# Side-chain swaps in a nanobody against UDP-4-amino-4,6-dideoxy-N-acetyl-beta-L-altrosamine N-acetyltransferase

Target sequence: MSTHLCDFTTLNESQKEMILTWRNHENVKTFMYNAQIISQEEHLRFIESLKTSHDKRYFLVYHEEEAIGVIDFTHITPQRATIGLYANPTLSRKGLGKELMCAIISYGFETLHVKKLRAELFAFNTKAKALYEAFGFYETIRKTLNKHEIICMELAYENRPL

Starting nanobody, numbered sequentially along the chain: QVQLQESGGGLVQAGGSLRLSCAASGRTSDILNMGWFRQAPGTEREFVAAILVSIGSTYYADSVKGRFTISIDKAKNTVYLQMNSLKPEDTAVYYCAALVRRSRRGVKRYWGQGTQVTVSS

Structure prediction before any mutation:
Amino acid sequence: MSTHLCDFTTLNESQKEMILTWRNHENVKTFMYNAQIISQEEHLRFIESLKTSHDKRYFLVYHEEEAIGVIDFTHITPQRATIGLYANPTLSRKGLGKELMCAIISYGFETLHVKKLRAELFAFNTKAKALYEAFGFYETIRKTLNKHEIICMELAYENRPL
Amino acid sequence: QVQLQESGGGLVQAGGSLRLSCAASGRTSDILNMGWFRQAPGTEREFVAAILVSIGSTYYADSVKGRFTISIDKAKNTVYLQMNSLKPEDTAVYYCAALVRRSRRGVKRYWGQGTQVTVSS
Repeated sequence: MSTHLCDFTTLNESQKEMILTWRNHENVKTFMYNAQIISQEEHLRFIESLKTSHDKRYFLVYHEEEAIGVIDFTHITPQRATIGLYANPTLSRKGLGKELMCAIISYGFETLHVKKLRAELFAFNTKAKALYEAFGFYETIRKTLNKHEIICMELAYENRPL
Repeated sequence: QVQLQESGGGLVQAGGSLRLSCAASGRTSDILNMGWFRQAPGTEREFVAAILVSIGSTYYADSVKGRFTISIDKAKNTVYLQMNSLKPEDTAVYYCAALVRRSRRGVKRYWGQGTQVTVSS
């Protein structure tokens, strides 16, 4: 076994601090809807809120002993979930996004048993768009949020690559 | 439309090898990924191996890592599964799968008819 998921509701303090550092890193936050620095208080409050959430699940992802990034599922229903991910910005090795996407697809279809995964990304995030397309996501619509174009994409269970 | 034709299945002793082929024909210009799933009686169809053509990455189920190798001949639109060190639990019908981009906002999944692999103990 090489990859495992650590639920945000079980994180220790060191892990919470590490994730906050990643989330506030320039290479991560500029691709988020909220691109502002997240305070420690906001971060801890968010994590605490996940303990009572029925439609959100967030995971710290390890490959062997290395923390490689975060994956998340939001707006979870029996039929679908919206996904998000970001790689540990302090790692220079290639393929982190691919590893995170594999974890998303496996958890979403095999554990959540949804029939559809949905993603939203800024149109300028061409790297993420290419990654999603390689795994079989296709564009559904585009919308505008705060002067930014957003691409909505989906992957149906019957089209899963793995 | 795309048609997938599997071949190479059969009966083999435990520890043996087989090589499966899957040739894609028809409108194959935008295949995004190809791979193999398998299904034993009384079980759900499960993932075996995939190749994501656009990014060149290969993926394997944990149960077959180190024993199976997926490869592709892009010129022939043919994917291969080299199966070594076969075990009785690898016995299943193996299905080729392809995902093809039809448009910016459309993809289509295609399946082969399946080929039986039987591994005797």

All structures and binding outcomes here are computer predictions, not measurements.

## Candidate 1

Problem: Does S54T/R101D damage the interface?

Solution: Yes, predicted binding suffers badly. In CDR2, position 54 only grazes target A134 with either side chain. In CDR3, R101 forms a salt bridge with target E133, whereas aspartate finds no steady partner, and binder R105 also loses its bridge to target E139. Placing a negative charge near an acidic surface is the likelier cause, though neither swap is tested alone.

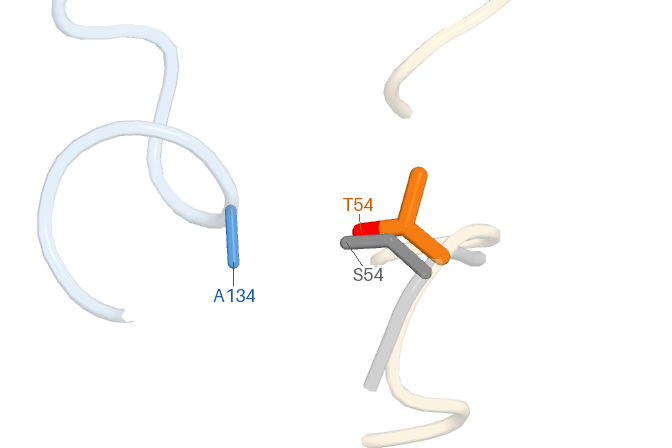
S54T beside target A134, with the old side chain gray, the new one orange and target residues blue. Throughout, dashed lines are the polar contacts of just the one model drawn; some don't hold up in repeat predictions, and the text doesn't count them.

## Candidate 2

Problem: Is the binder improved by V107L?

Solution: It appears not; predicted binding worsens sharply. V107 in CDR3 rests against target Y138, and with leucine the model cannot place the binder reliably. The spot may suit compact valine better than a longer side chain.

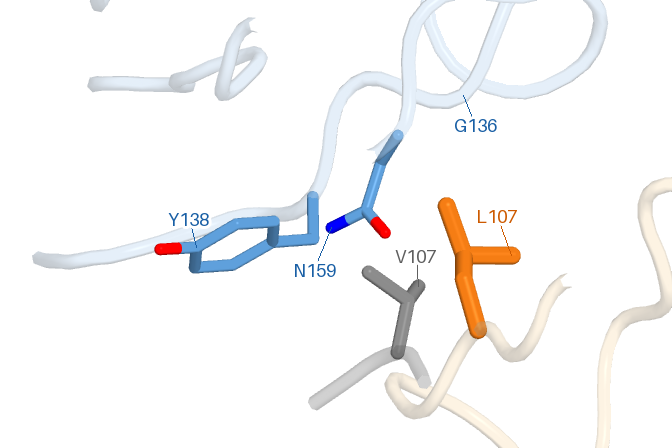
V107L with target G136, Y138 and N159.

## Candidate 3

Problem: Is the L52F/R104Q variant a tighter or looser binder than the parent sequence?

Solution: Much looser, in the model. L52 in CDR2 lies against target F135; phenylalanine keeps that contact and reaches target P161. In CDR3, neutral glutamine gives up R104's salt bridge to target E139. The binder shifts toward target L162, pulling its Y59 off target C102 and F135. Either added bulk or lost charge could be responsible.

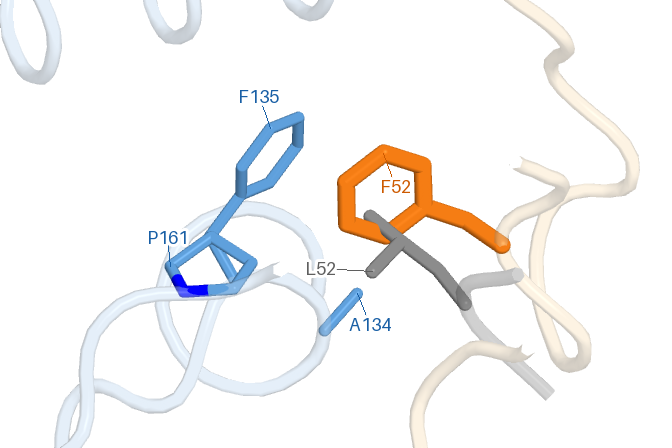
L52F with target A134, F135 and P161.

## Candidate 4

Problem: Does L32I/L52A make a worse binder than the parent sequence?

Solution: Yes, it is predicted to bind far worse, with no dependable pose. L32 in CDR1 only skims target E133 and A134, while L52 presses on target F135. Alanine probably leaves that ring poorly covered, although L32I may contribute.

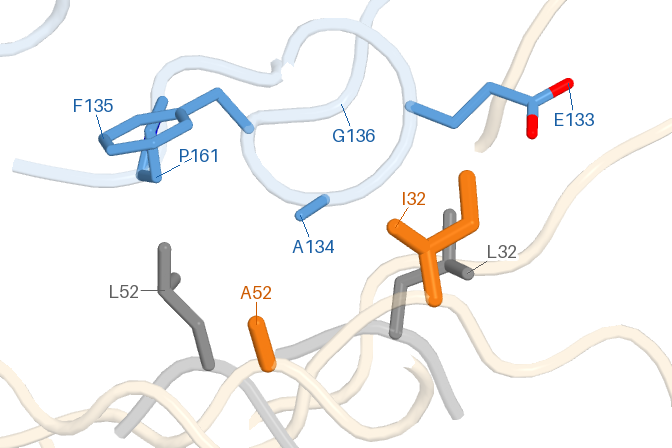
L32I/L52A with target E133, A134, F135, G136 and P161.

## Candidate 5

Problem: V53L would impair recognition of the target. True?

Solution: Not true; predicted recognition improves. Neither valine nor leucine at this CDR2 position touches the target consistently, so the contacts do not explain the gain. V53L joins the parent sequence.

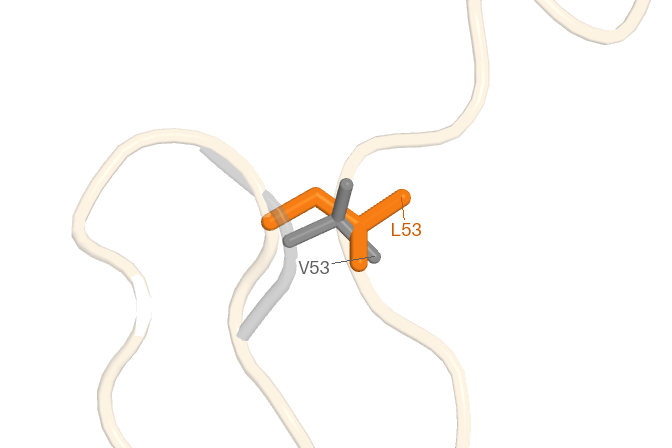
V53L, with no target residue close enough to draw.

## Candidate 6

Problem: Does I55F harm the interface?

Solution: No, binding likely holds about level. I55 in CDR2 sits against target K98 and A134, and the larger ring also reaches A130 and L131. Binder N33 gains a hydrogen bond to the target's A134 backbone, but binder S57 loses its bond to target K98. These changes may cancel, and the swap is not kept.

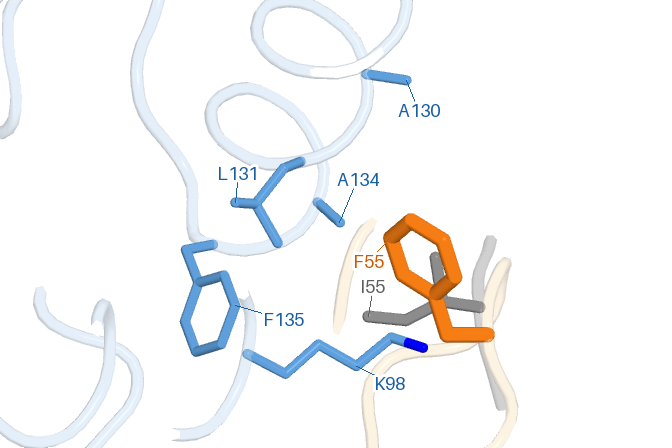
I55F with target K98, A130, L131, A134 and F135.

## Candidate 7

Problem: Does I55F/L99Y improve the binder?

Solution: It appears not; computed binding drops steeply, and the pose becomes uncertain. Since I55F alone is tolerated, suspicion falls on L99Y. This CDR3 leucine nestles against target G136 and N159, where a tyrosine ring may not fit.

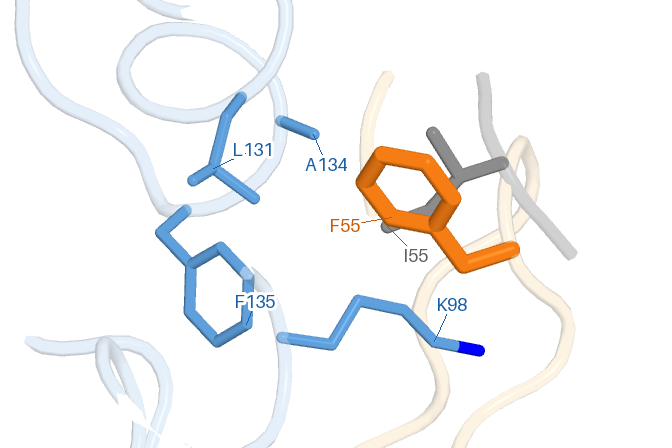
I55F with target K98, L131, A134 and F135.

## Candidate 8

Problem: Relative to the parent sequence, does L52Y/R109G bind more tightly or more loosely?

Solution: Far more loosely, by prediction, and without a reliable pose. R109 in CDR3 hydrogen-bonds to the backbone of target E158 and R160, which glycine has no side chain to reach. Tyrosine may also crowd the spot where L52 meets target F135. The effects cannot be separated.

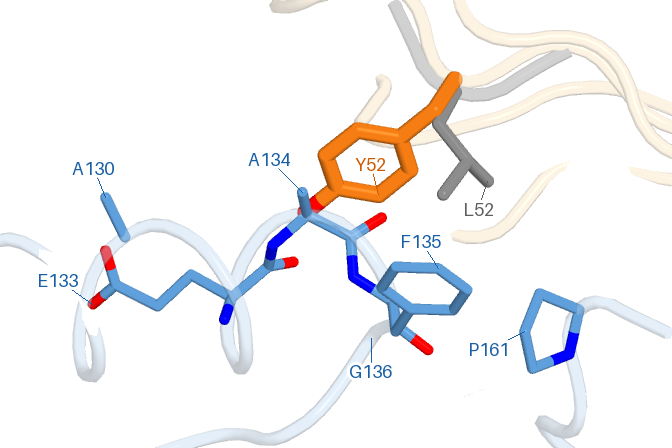
L52Y with target A130, E133, A134, F135, G136 and P161, the variant overlaid on the earlier pose.

## Candidate 9

Problem: Is the binder worse after L32H/R101K?

Solution: Yes, expected binding is much weaker, and no clear pose emerges. Lysine keeps R101's charge but may not reproduce its salt bridge to target E133, since arginine reaches farther and offers more hydrogen-bond donors. Histidine replaces a leucine that only brushes the same glutamate, yet it could share the blame.

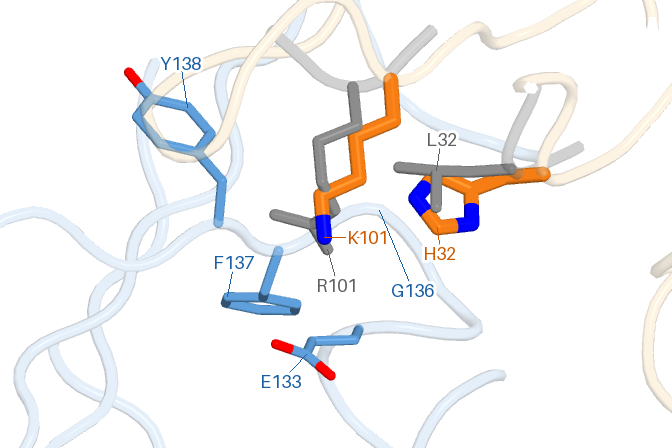
L32H/R101K with target E133, G136, F137 and Y138.

## Candidate 10

Problem: L52I/I55Y would weaken recognition. True?

Solution: Not true; modelled recognition improves. I52 keeps the contact with target F135 and adds A134, while Y55 keeps target K98 and A134 and adds L131. Binder N33 and R104 gain hydrogen bonds to the backbone of target A134 and E139, respectively, though binder S57 loses its bond to target K98. Fuller coverage of the target helix plausibly helps, but neither swap can claim sole credit. Both enter the parent sequence.

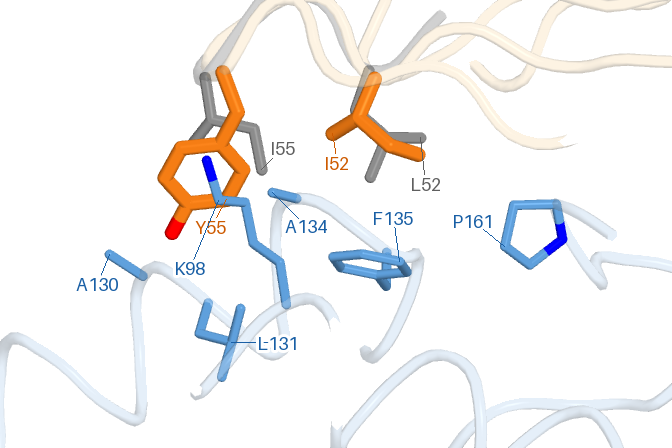
L52I/I55Y with target K98, A130, L131, A134, F135 and P161.

## Candidate 11

Problem: Does A50S damage the interface?

Solution: Yes, binding likely suffers greatly, and the model settles on no trustworthy pose. A50 in CDR2 makes only glancing contact with target P161. A hydroxyl may be unwelcome beside that nonpolar ring, but so slight a contact hardly explains the size of the loss.

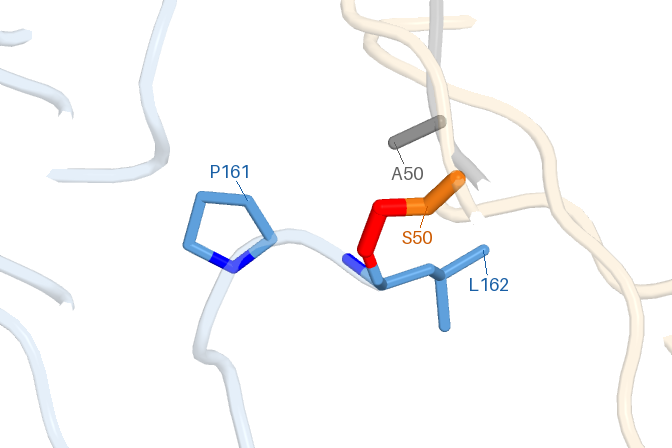
A50S with target P161 and L162.

## Candidate 12

Problem: Is the binder improved by R101Y/R105E?

Solution: It appears not; predicted binding falls a long way. R101 pairs with target E133, while R105 leans on target E139 and hydrogen-bonds to the T140 backbone. Neither replacement holds a steady contact, and binder R104 loses its packing and backbone bond with target E139. Trading positive charges for a ring and an acid probably suits these glutamates poorly.

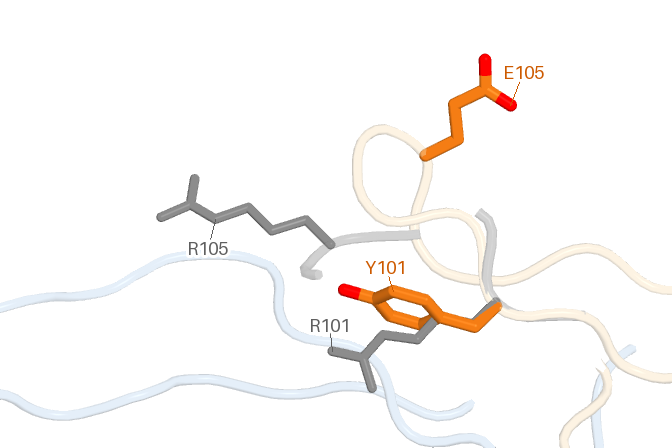
R101Y/R105E, with the old binder overlaid on the new pose and no target residue close enough to draw.

## Candidate 13

Problem: Is Y59F/L99K tighter or looser than the parent sequence?

Solution: Much looser, the model predicts. Y59 in CDR2 touches target C102, F135 and L162; phenylalanine keeps F135 but otherwise meets target I105 and P161. Lysine at 99 leaves target G136 and N159 for L162. The binder moves, breaking its R104 salt bridge to target E139. A charge in leucine's place may drive this shift, though the missing hydroxyl could matter too.

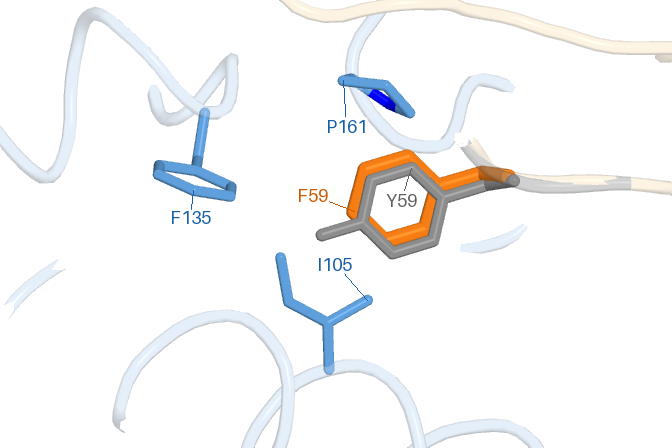
Y59F with target I105, F135 and P161, the old binder overlaid on the new pose.

## Candidate 14

Problem: Does R105T/G106A leave the binder worse than the parent sequence?

Solution: No, it is predicted to bind better. T105 still rests on target E139, though without arginine's bond to the T140 backbone. A106, like the glycine, just grazes target Y138, and binder R109 picks up a hydrogen bond to the target's E158 backbone. These less flexible residues might steady CDR3, but their separate roles are unknown. Both are carried forward.

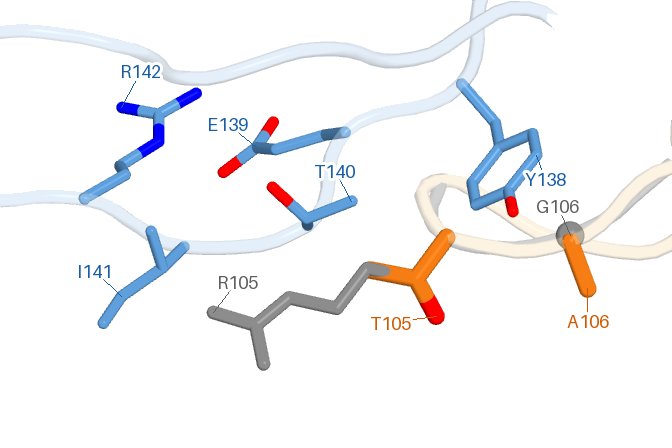
R105T/G106A with target Y138, E139, T140, I141 and R142.

## Candidate 15

Problem: L99F/T105I would impair recognition. True?

Solution: True, predicted recognition is severely impaired, leaving the pose in doubt. Phenylalanine, like tyrosine earlier, may be too bulky against target G136 and N159. Isoleucine also removes a polar group next to target E139, so either swap could hurt.

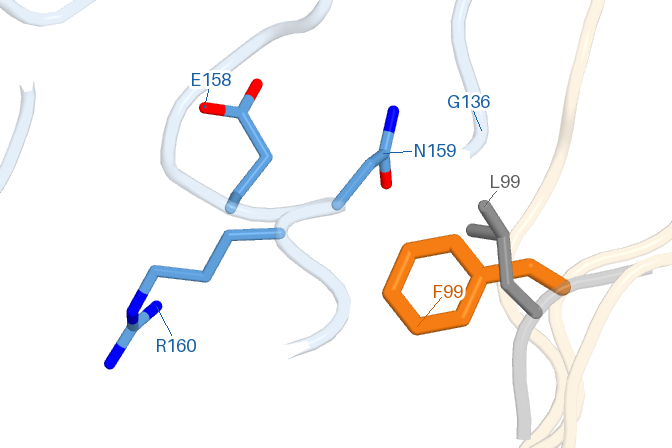
L99F with target G136, E158, N159 and R160.

## Candidate 16

Problem: Does S57P/V107A harm the interface?

Solution: Yes, modelled binding suffers heavily, with no convincing pose. S57 now makes only faint contact with target K98, but proline could distort the CDR2 backbone. Alanine offers target Y138 less surface than V107 does. Together with V107L, this suggests valine is a close fit, although the proline clouds that reading.

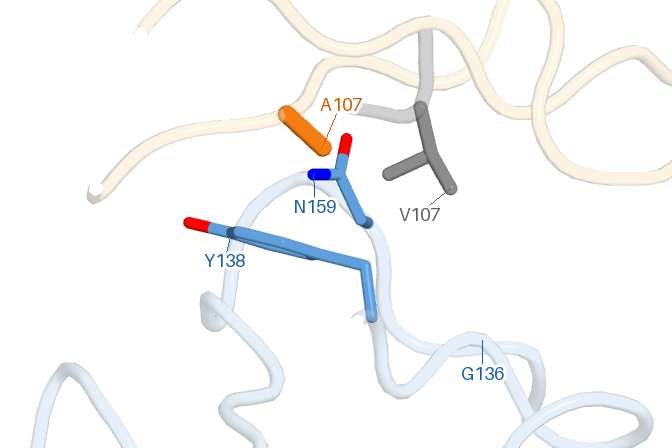
V107A with target G136, Y138 and N159.

## Candidate 17

Problem: Does L99Y/R109N improve the binder?

Solution: It appears not; computed binding is far worse, and the binder's placement is unresolved. Tyrosine again brings a ring to leucine's spot against target G136 and N159. Asparagine is probably too short to replace R109's bonds to the backbone of target E158 and R160.

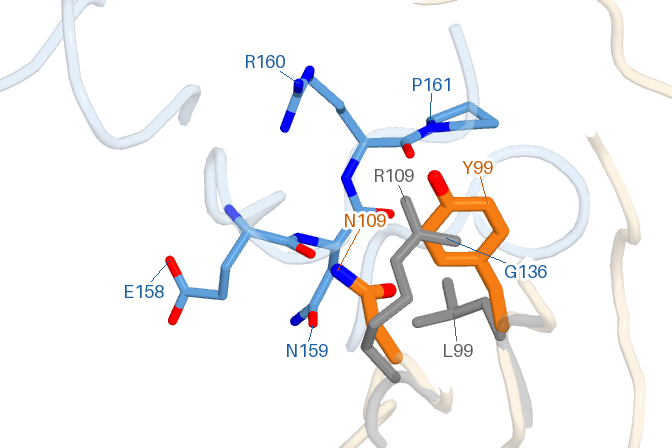
L99Y/R109N with target G136, E158, N159, R160 and P161, the variant overlaid on the earlier pose.

## What the target wants

The best design is candidate 14, which carries L52I/V53L/I55Y/R105T/G106A. It is predicted to bind far better than the start, with a confidently modelled interface.

Final sequence: QVQLQESGGGLVQAGGSLRLSCAASGRTSDILNMGWFRQAPGTEREFVAAIILSYGSTYYADSVKGRFTISIDKAKNTVYLQMNSLKPEDTAVYYCAALVRRSRTAVKRYWGQGTQVTVSS

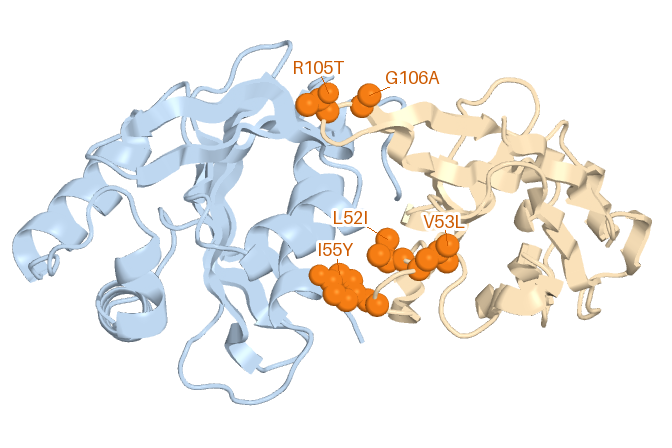
The final complex, with the target pale blue, the binder pale orange and the side chains that differ from the start as orange spheres.

Against the target's helices, the predictions favor hydrophobic coverage from CDR2. Binder I52 covers A134 and F135, Y59 meets C102 and F135, and Y55 spans K98, L131 and A134 while hydrogen-bonding to the L131 backbone. Binder N33 adds a bond to the A134 backbone, and leucine is preferred at 53 despite making no steady contact.

In CDR3, they favor arginines at 101 and 104 for salt bridges to target E133 and E139, and at 109 for the backbone of target E158 and R160. Position 105 needs no charge, as threonine works alongside A106. Aliphatic side chains suit 99 and 107: leucine against target G136 and N159, and valine against target Y138. Framework F37 and F47, never varied, rest on target R160 and L162.

The clearest swaps to avoid are A50S and V107L, each predicted to be very costly alone. Evidence from paired swaps also argues against rings or lysine at 99, rings or alanine at 52, acids near the target's glutamates, and replacing R101, R104 or R109.